The target is a bacterial arsenate reductase.

Target sequence: MQKITIYHNPQCSKSRKTLEILQNKGLDPVIIEYLKTPLNMEQLNALRSHFALEDFVRTNEPIFQELGLSLDNEAQVLQAMLKEPRLMQRPIVTLKDKAIIGRPPENVLALIVE

Starting binder sequence: SRRAERRIERKYRIFMNAVREKRRRAERSGREFDMQAQIEDYEDDVDEAPPEERRYFRKHLRRLRRQQ

Predicted complex (target, then binder):
């Protein structure tokens, strides 16, 4: 049995729609509300490895500019993300060694195609 | 309030700076720039805002939608 995980923000419509798609497929995903239970660096690095940094980070968050962050300094961005989880793009869905950002939510269907 | 409106206007300016930088990066690398995706990200920011502050975001959404 394959375990699917969604890194979920219930206040984000794309995150809710992505979760709905997974549930409608009968997949019973593990739901991680990363804004409530922040990820550690090991978890962030694992997720980060699947995406270009510019896709993984929300540079439009005011805290990005307030902290003087730059995509040229990945380590600084990830360290900031530990304390400011809103910097992470959402939702992220993982299955085994694969991950996808559910924007648009229908992207998640690519994870479950065999 | 006037404080909330100013904060949210600043947030919109930051958002637009990020959008413009994303467009420039896409142009330099030959990647397609997706304005609709940026609008949808801003729509999620509206959903996350306190209900009493959402009206300030909605005027920004109208501006963004006109740019398509």
């Amino acid at each position: 049995m394959q375990k699917i995980t969604i890194y979920h923000n219930p206040q984000c419509s794309k995150s809710r729609k992505t979760l709905e798609i997974l549930q409608n497929k009968g997949l019973d995903p593990v739901i991680i509300e990363y804004l409530k239970t922040p990820l550690n660096m090991e978890q962030l690095n694992a997720l980060r490895s699947h995406f270009a940094l510019e896709d993984f980070v929300r540079t439009n968050e005011p805290i990005f500019q307030e902290l003087g962050l730059s995509l040229d300094n990945e380590a600084q961005v990830l360290q900031a993300m530990l304390k400011e989880p809103r910097l992470m793009q959402r939702p992220i869905v993982t299955l085994k060694d694969k991950a996808i950002i559910g924007r648009p939510p229908e992207n998640v269907l690519a994870l479950i195609v065999e | 309030s006037r404080r909330a409106e100013r904060r949210i206007e600043r947030k919109y300016r930051i958002f637009m700076n990020a959008v413009r930088e994303k467009r420039r990066r896409a142009e330099r690398s030959g990647r397609e720039f997706d304005m609709q995706a940026q609008i949808e990200d801003y729509e999620d920011d509206v959903d996350e805002a306190p209900p009493e502050e959402r009206r300030y975001f909605r005027k920004h959404l109208r501006r963004l939608r006109r740019q398509q």

Every structure and effect on binding described here is a computed prediction, not a measurement.

## Mutant 1

Does A18V/E48L make the binder–target association less stable?

Prediction: Yes, far less stable. In the starting design, our template, Ala18 on helix 1 rests against the target's Asn60. Glu48 on helix 2 meets the target's Asn9 and Gln11 and forms salt bridges with Arg86 and Arg90. The mutant cannot be placed reliably. Valine may crowd Asn60, and leucine cannot pair with arginines, but either swap could be responsible.

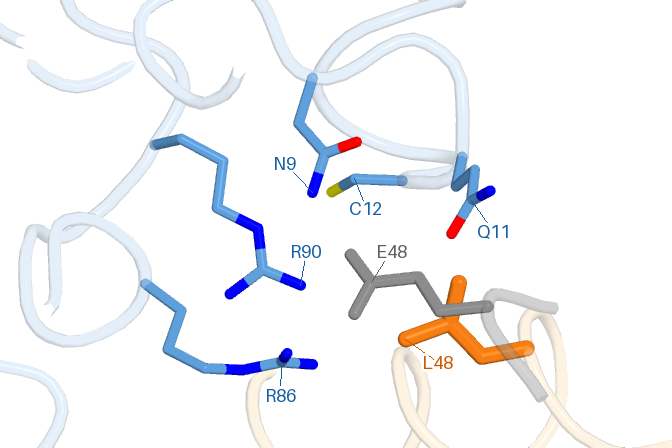
E48L near the target's Asn9, Gln11, Arg86 and Arg90, with the old side chain gray, the new one orange and target residues blue. Here and below, any dashes link polar atoms that lie close in one sampled model; the text goes by what most predictions agree on, which may be fewer bonds.

## Mutant 2

Tighter or looser binding after R25P/D44S?

Prediction: Much looser. The template's Arg25, on helix 1, lies against the target's Leu71, while Asp44, on helix 2, meets Cys12, hydrogen-bonds to Ser13 and pairs with Lys14 and Arg103. No dependable binding position emerges for the mutant. Proline tends to break helices and serine gives up the negative charge, so both are suspects.

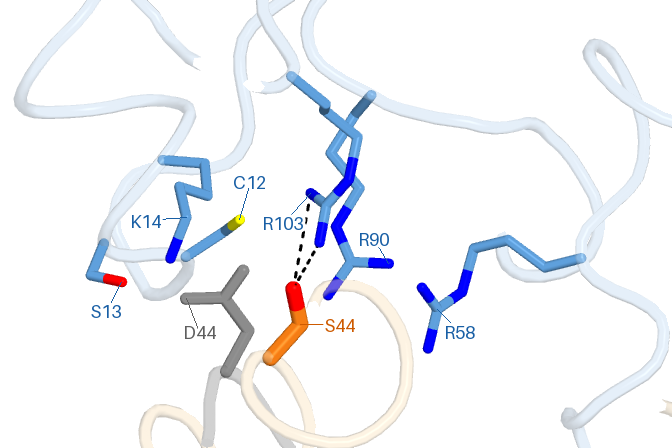
D44S beside the target's Cys12, Ser13, Lys14 and Arg103.

## Mutant 3

Could I trouble you to assess whether K22R/D41W makes this a better or a worse binder?

Prediction: A better binder. On helix 1, Lys22 had no lasting contact, whereas Arg22 hydrogen-bonds to the backbone of the target's Glu54. On helix 2, Asp41 paired with the target's Arg58, Arg90 and Arg103 and hydrogen-bonded to Asn60. Trp41 instead lays its ring against Arg58 and Asn60, and the binder's Asp44 picks up a salt bridge to Arg58. Both swaps enter the template.

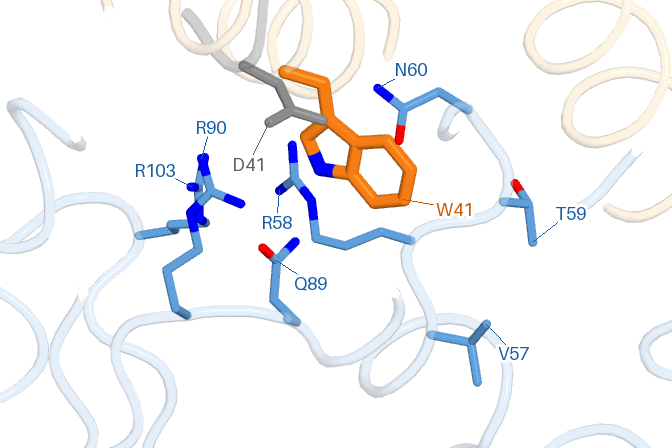
D41W among the target's Arg58, Asn60, Arg90 and Arg103.

## Mutant 4

Does D45L/D47Q make the association less stable?

Prediction: Yes, much less stable. Both positions lie on helix 2. The template's Asp45 has no persistent partner, but Asp47 hydrogen-bonds to the target's Ser13, including its backbone. The mutant's placement is uncertain. Longer, neutral glutamine may fit Ser13 poorly, though its effect cannot be separated from that of leucine.

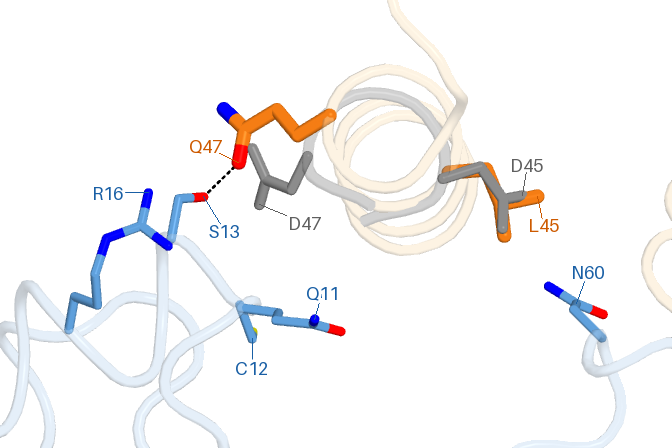
D45L/D47Q near the target's Gln11, Ser13 and Asn60.

## Mutant 5

Tighter or looser binding after W41D?

Prediction: Looser. Restoring the binder's Asp41 recovers its salt bridges to the target's Arg58, Arg90 and Arg103 and its hydrogen bond to Asn60. However, the ring's packing disappears, along with the links from the binder's Asp44 to Arg58 and from Glu40 to the target's Lys14. Tryptophan therefore helps in this template, and it stays.

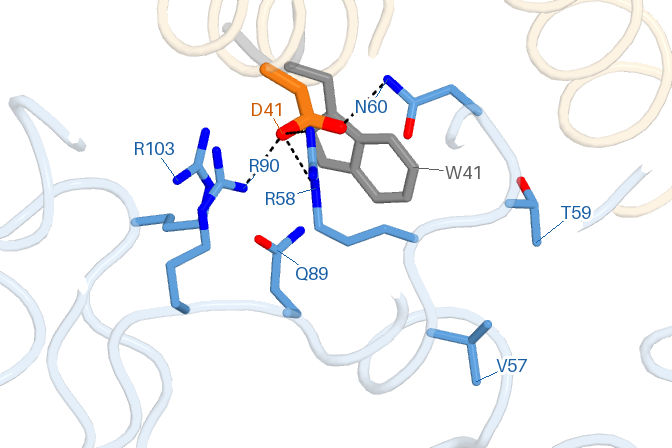
W41D facing the target's Arg58, Asn60, Arg90 and Arg103.

## Mutant 6

Does D44F turn this into a better or a worse binder?

Prediction: A much worse binder. The template's Asp44 forms salt bridges with the target's Lys14, Arg58, Arg90 and Arg103. Phe44 only grazes the target's Asn60, and the binder shifts, pulling Trp41 off Arg58. A bulky, uncharged ring seems ill suited to this positive cluster.

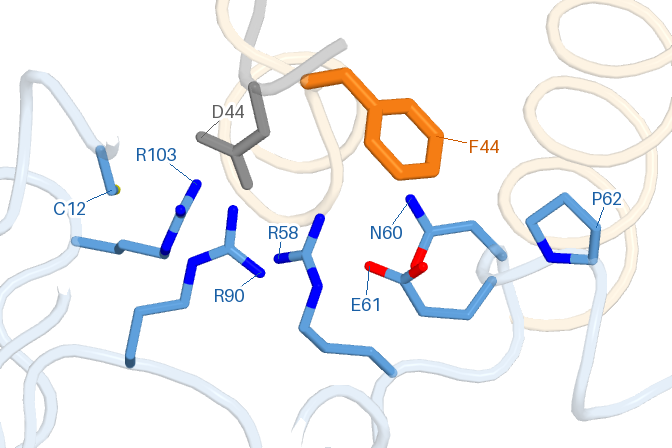
D44F with the target's Arg58, Asn60, Arg90 and Arg103.

## Mutant 7

Does R22E/R25V make the association less stable?

Prediction: Yes, far less stable. The template's Arg22 bonds to the backbone of the target's Glu54, and Arg25 touches Leu71 while pairing with Asp72. The mutant finds no convincing position. Glutamate cannot donate that hydrogen bond and valine cannot form that salt bridge, so both plausibly suit this acidic region poorly.

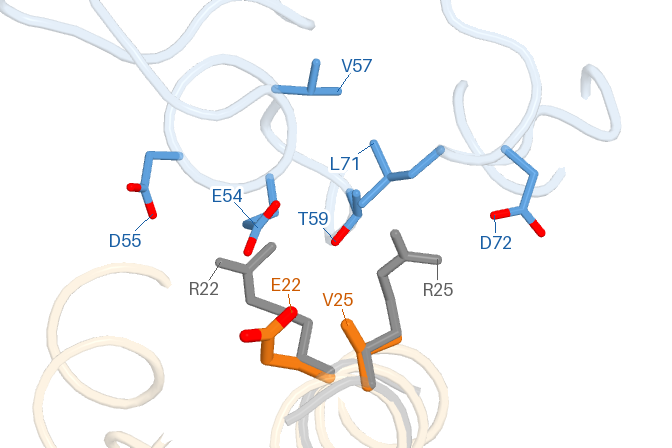
R22E/R25V, laid onto the template's pose, near the target's Glu54, Leu71 and Asp72.

## Mutant 8

Tighter or looser binding after D45F?

Prediction: Tighter. The binder's Asp45 had no steady partner, and Phe45 only brushes the target's Asn60, Glu61 and Pro62. Such light contact hardly explains the gain, although removing a negative charge near Glu61 may help. Phe45 joins the template.

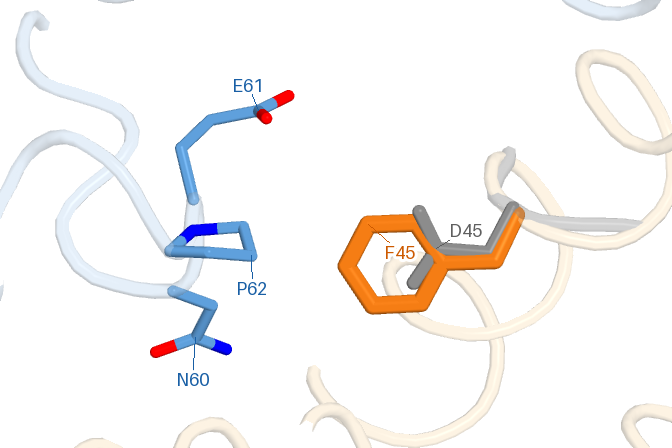
D45F beside the target's Asn60, Glu61 and Pro62.

## Mutant 9

Could you assess whether E40D/W41D makes this a better or a worse binder?

Prediction: A better binder. On helix 2, Glu40 made a backbone hydrogen bond with the target's Lys14. Asp40 keeps it, adds another with Arg103 and nestles against Lys14. Asp41 trades the tryptophan's ring contacts for salt bridges to the target's Arg58 and Arg103 and hydrogen bonds to Asn60 and Gln89.

W41D alone was unfavorable in mutant 5, so its effect may depend on its neighbors, now Asp40 and Phe45, or E40D may outweigh it. Both swaps are carried forward.

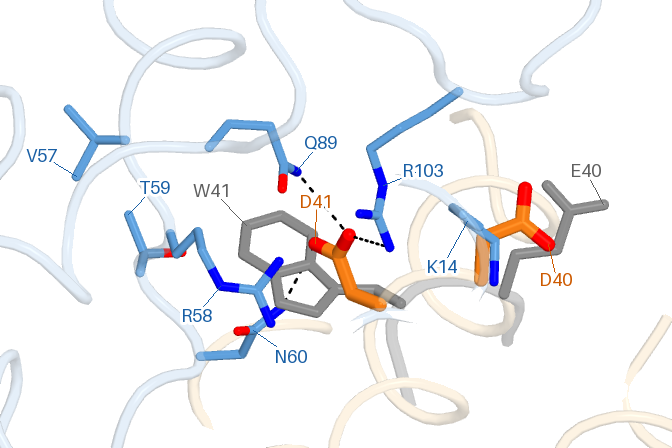
E40D/W41D among the target's Lys14, Arg58, Asn60, Gln89 and Arg103.

## Mutant 10

Does R22K make the association less stable?

Prediction: Yes, less stable. The template's Arg22 now hydrogen-bonds to the target's Thr59 and to the backbone of Glu54 and Val57. Lys22 merely skims Glu54, Thr59 and Asn60. Since the charge is unchanged, arginine's reach and its broad, hydrogen-donating tip probably make the difference.

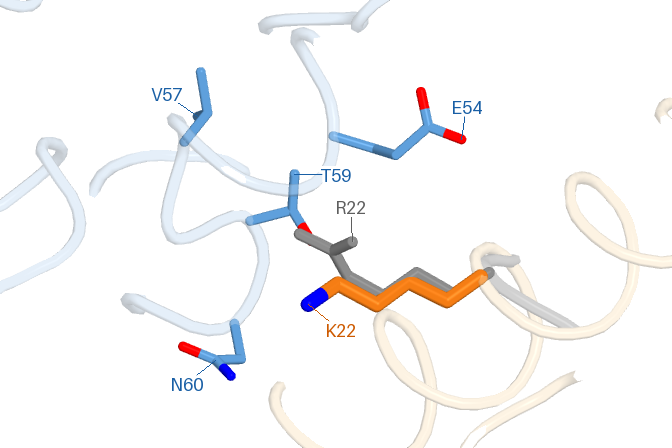
R22K near the target's Glu54, Val57 and Thr59.

## Mutant 11

Tighter or looser binding after I14R?

Prediction: Much looser. The binder's Ile14, on helix 1, sits against the target's Pro62 and Gln65. Arg14 retains only a backbone hydrogen bond with Gln65. A compact, nonpolar side chain apparently covers the proline ring better than a long, charged one.

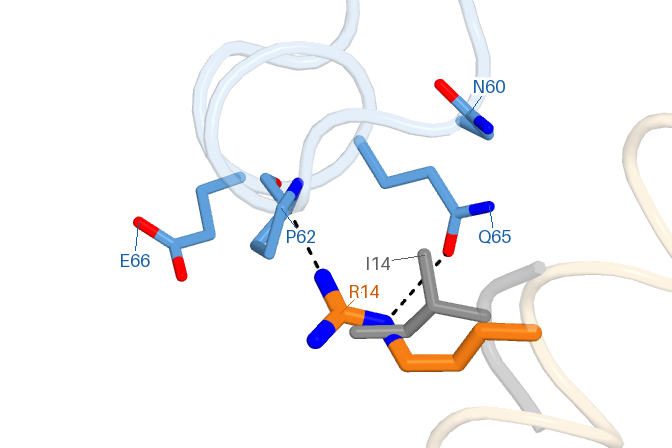
I14R beside the target's Pro62 and Gln65.

## Mutant 12

Could I trouble you to judge whether K11E/F45D makes this a better or a worse binder?

Prediction: A far worse binder. On helix 1, Glu11 touches the target's Pro62 just as Lys11 did. Replacing the lightly touching Phe45 with aspartate adds a salt bridge to the target's Arg58 but puts like charges together at Glu61, and the binder's Asp44 loses its own bridge to Arg58. Mutant 8 makes F45D the likelier cause, though K11E is not tested alone.

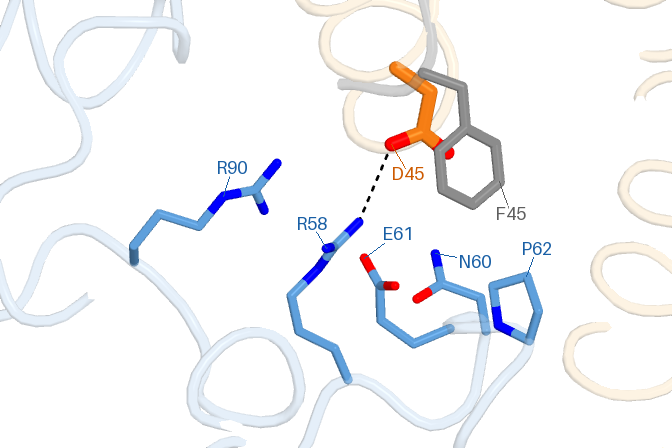
F45D near the target's Arg58, Asn60 and Glu61.

## Mutant 13

Does D44E make the association less stable?

Prediction: Yes, much less stable. The template's Asp44 pairs with the target's Arg58, Arg90 and Arg103. Glu44 keeps Arg90 and Arg103 but loses Arg58, as does the binder's Asp41, while Asp40 slips off the target's Lys14. One extra carbon seems enough to disturb the network, even with the charge preserved.

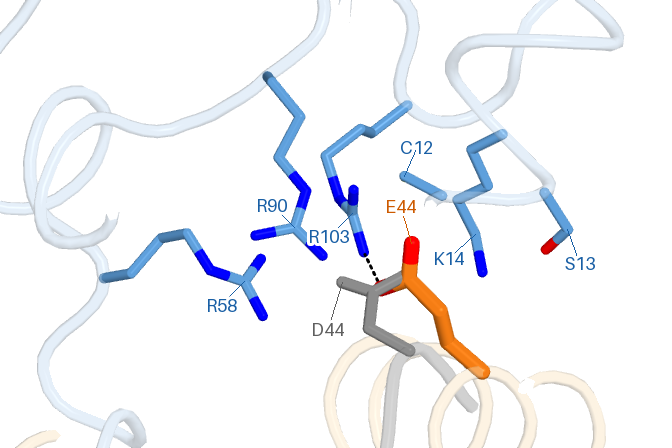
D44E among the target's Arg58, Arg90 and Arg103.

## Mutant 14

Tighter or looser binding after A18G/F45Q?

Prediction: Far looser. The binder's Ala18 rested on the target's Asn60, and Phe45 brushed Asn60 and Glu61. Neither Gly18 nor Gln45 holds a lasting contact. Glycine removes a methyl group and may loosen the helix, while glutamine removes the ring, and their shares of the loss are unknown.

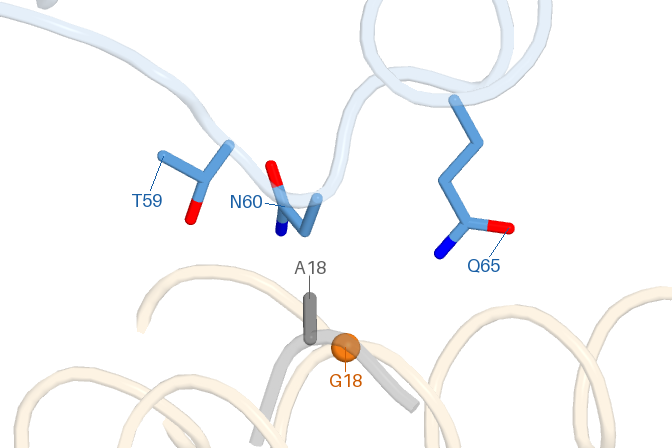
A18G near the target's Thr59, Asn60 and Gln65.

## Mutant 15

Would you expect K11D to make this a better or a worse binder?

Prediction: A better binder. Asp11 lies against the target's Pro62, as Lys11 did. Elsewhere, the binder's Phe45 settles onto the target's Glu61, and the binder's Glu48 no longer sits close to that like charge. The unchanged local contact does not explain the gain, which may come from this small readjustment. Asp11 enters the template.

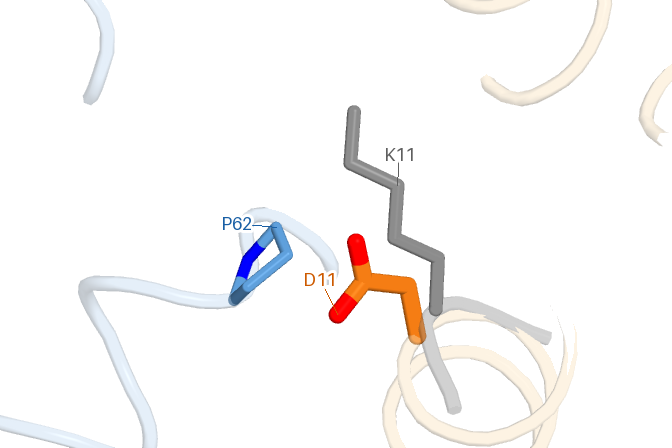
K11D beside the target's Pro62.

## Mutant 16

Does R25K/D41I make the association less stable?

Prediction: Yes, far less stable. The template's Arg25 meets the target's Leu71 and Asp72, while Asp41 bonds with Arg58, Asn60, Gln89 and Arg103. The mutant cannot be positioned with confidence. Isoleucine offers neither aspartate's charge nor tryptophan's broad face, but the shorter lysine may also contribute.

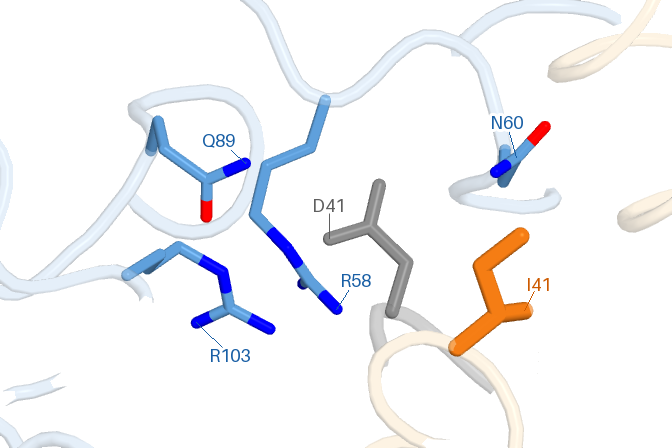
D41I facing the target's Arg58, Asn60, Gln89 and Arg103.

## Mutant 17

Tighter or looser binding after A18R?

Prediction: Much looser. The binder's Ala18 fits against the target's Asn60, whereas Arg18 makes only glancing contact with Thr59, Asn60 and Gln65. The binder's Asp11 and Ile14 both leave the target's Pro62, and Ile14 also loses Gln65. The large side chain probably props helix 1 away from the surface.

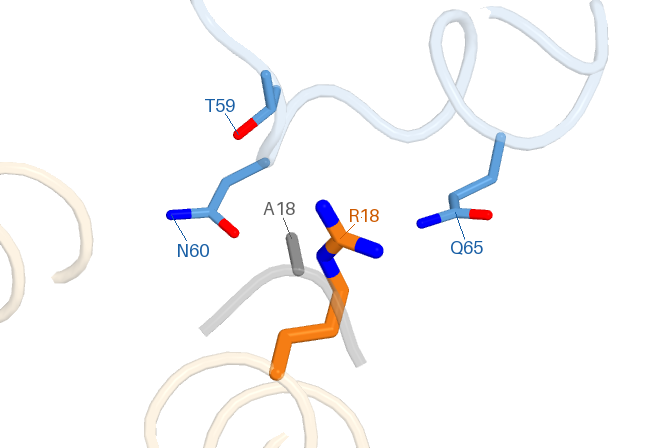
A18R near the target's Thr59, Asn60 and Gln65.

## What the predictions favor

The best design is mutant 15, which carries K11D/K22R/E40D/D45F, with position 41 back at its original aspartate. It is predicted to bind far better than the starting design, with a confidently modelled interface.

Final binder sequence: SRRAERRIERDYRIFMNAVRERRRRAERSGREFDMQAQIDDYEDFVDEAPPEERRYFRKHLRRLRRQQ

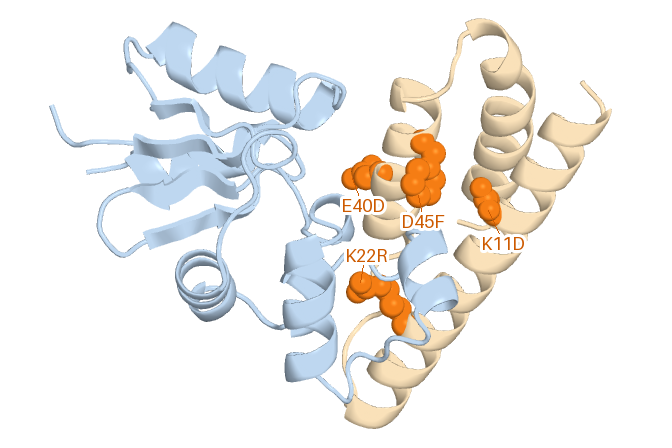
The final complex, with the target pale blue, the binder pale orange and side chains that differ from the start as orange spheres.

On the binder's helix 2, the predictions favor short acidic side chains facing the target's Lys14, Arg58, Arg90 and Arg103. Asp44 is central, and even glutamate is a poor substitute. Asp41 works alongside Asp40 and Phe45, although tryptophan is preferred in an earlier template. Asp47 at the target's Ser13 and Glu48 at Arg90 extend this polar surface, but neither is tested alone. Position 45, beside the target's Glu61, does better with phenylalanine than with aspartate.

On helix 1, the predictions favor close packing over the target's Asn60 to Gln65 stretch, using aspartate at 11, isoleucine at 14, the untested Phe15 and a small alanine at 18. Position 22 prefers arginine to lysine for bonding with the target's Thr59 and nearby backbone. Arg25 pairs with the target's Asp72, and every mutant that replaces it fares badly, though always with a second swap.

The changes to avoid, by these predictions, are arginine at 14 or 18, a longer or aromatic side chain at 44, and a negative charge at 45. Preserving charge or adding a salt bridge is no guarantee, because shape and neighboring contacts appear to matter as well.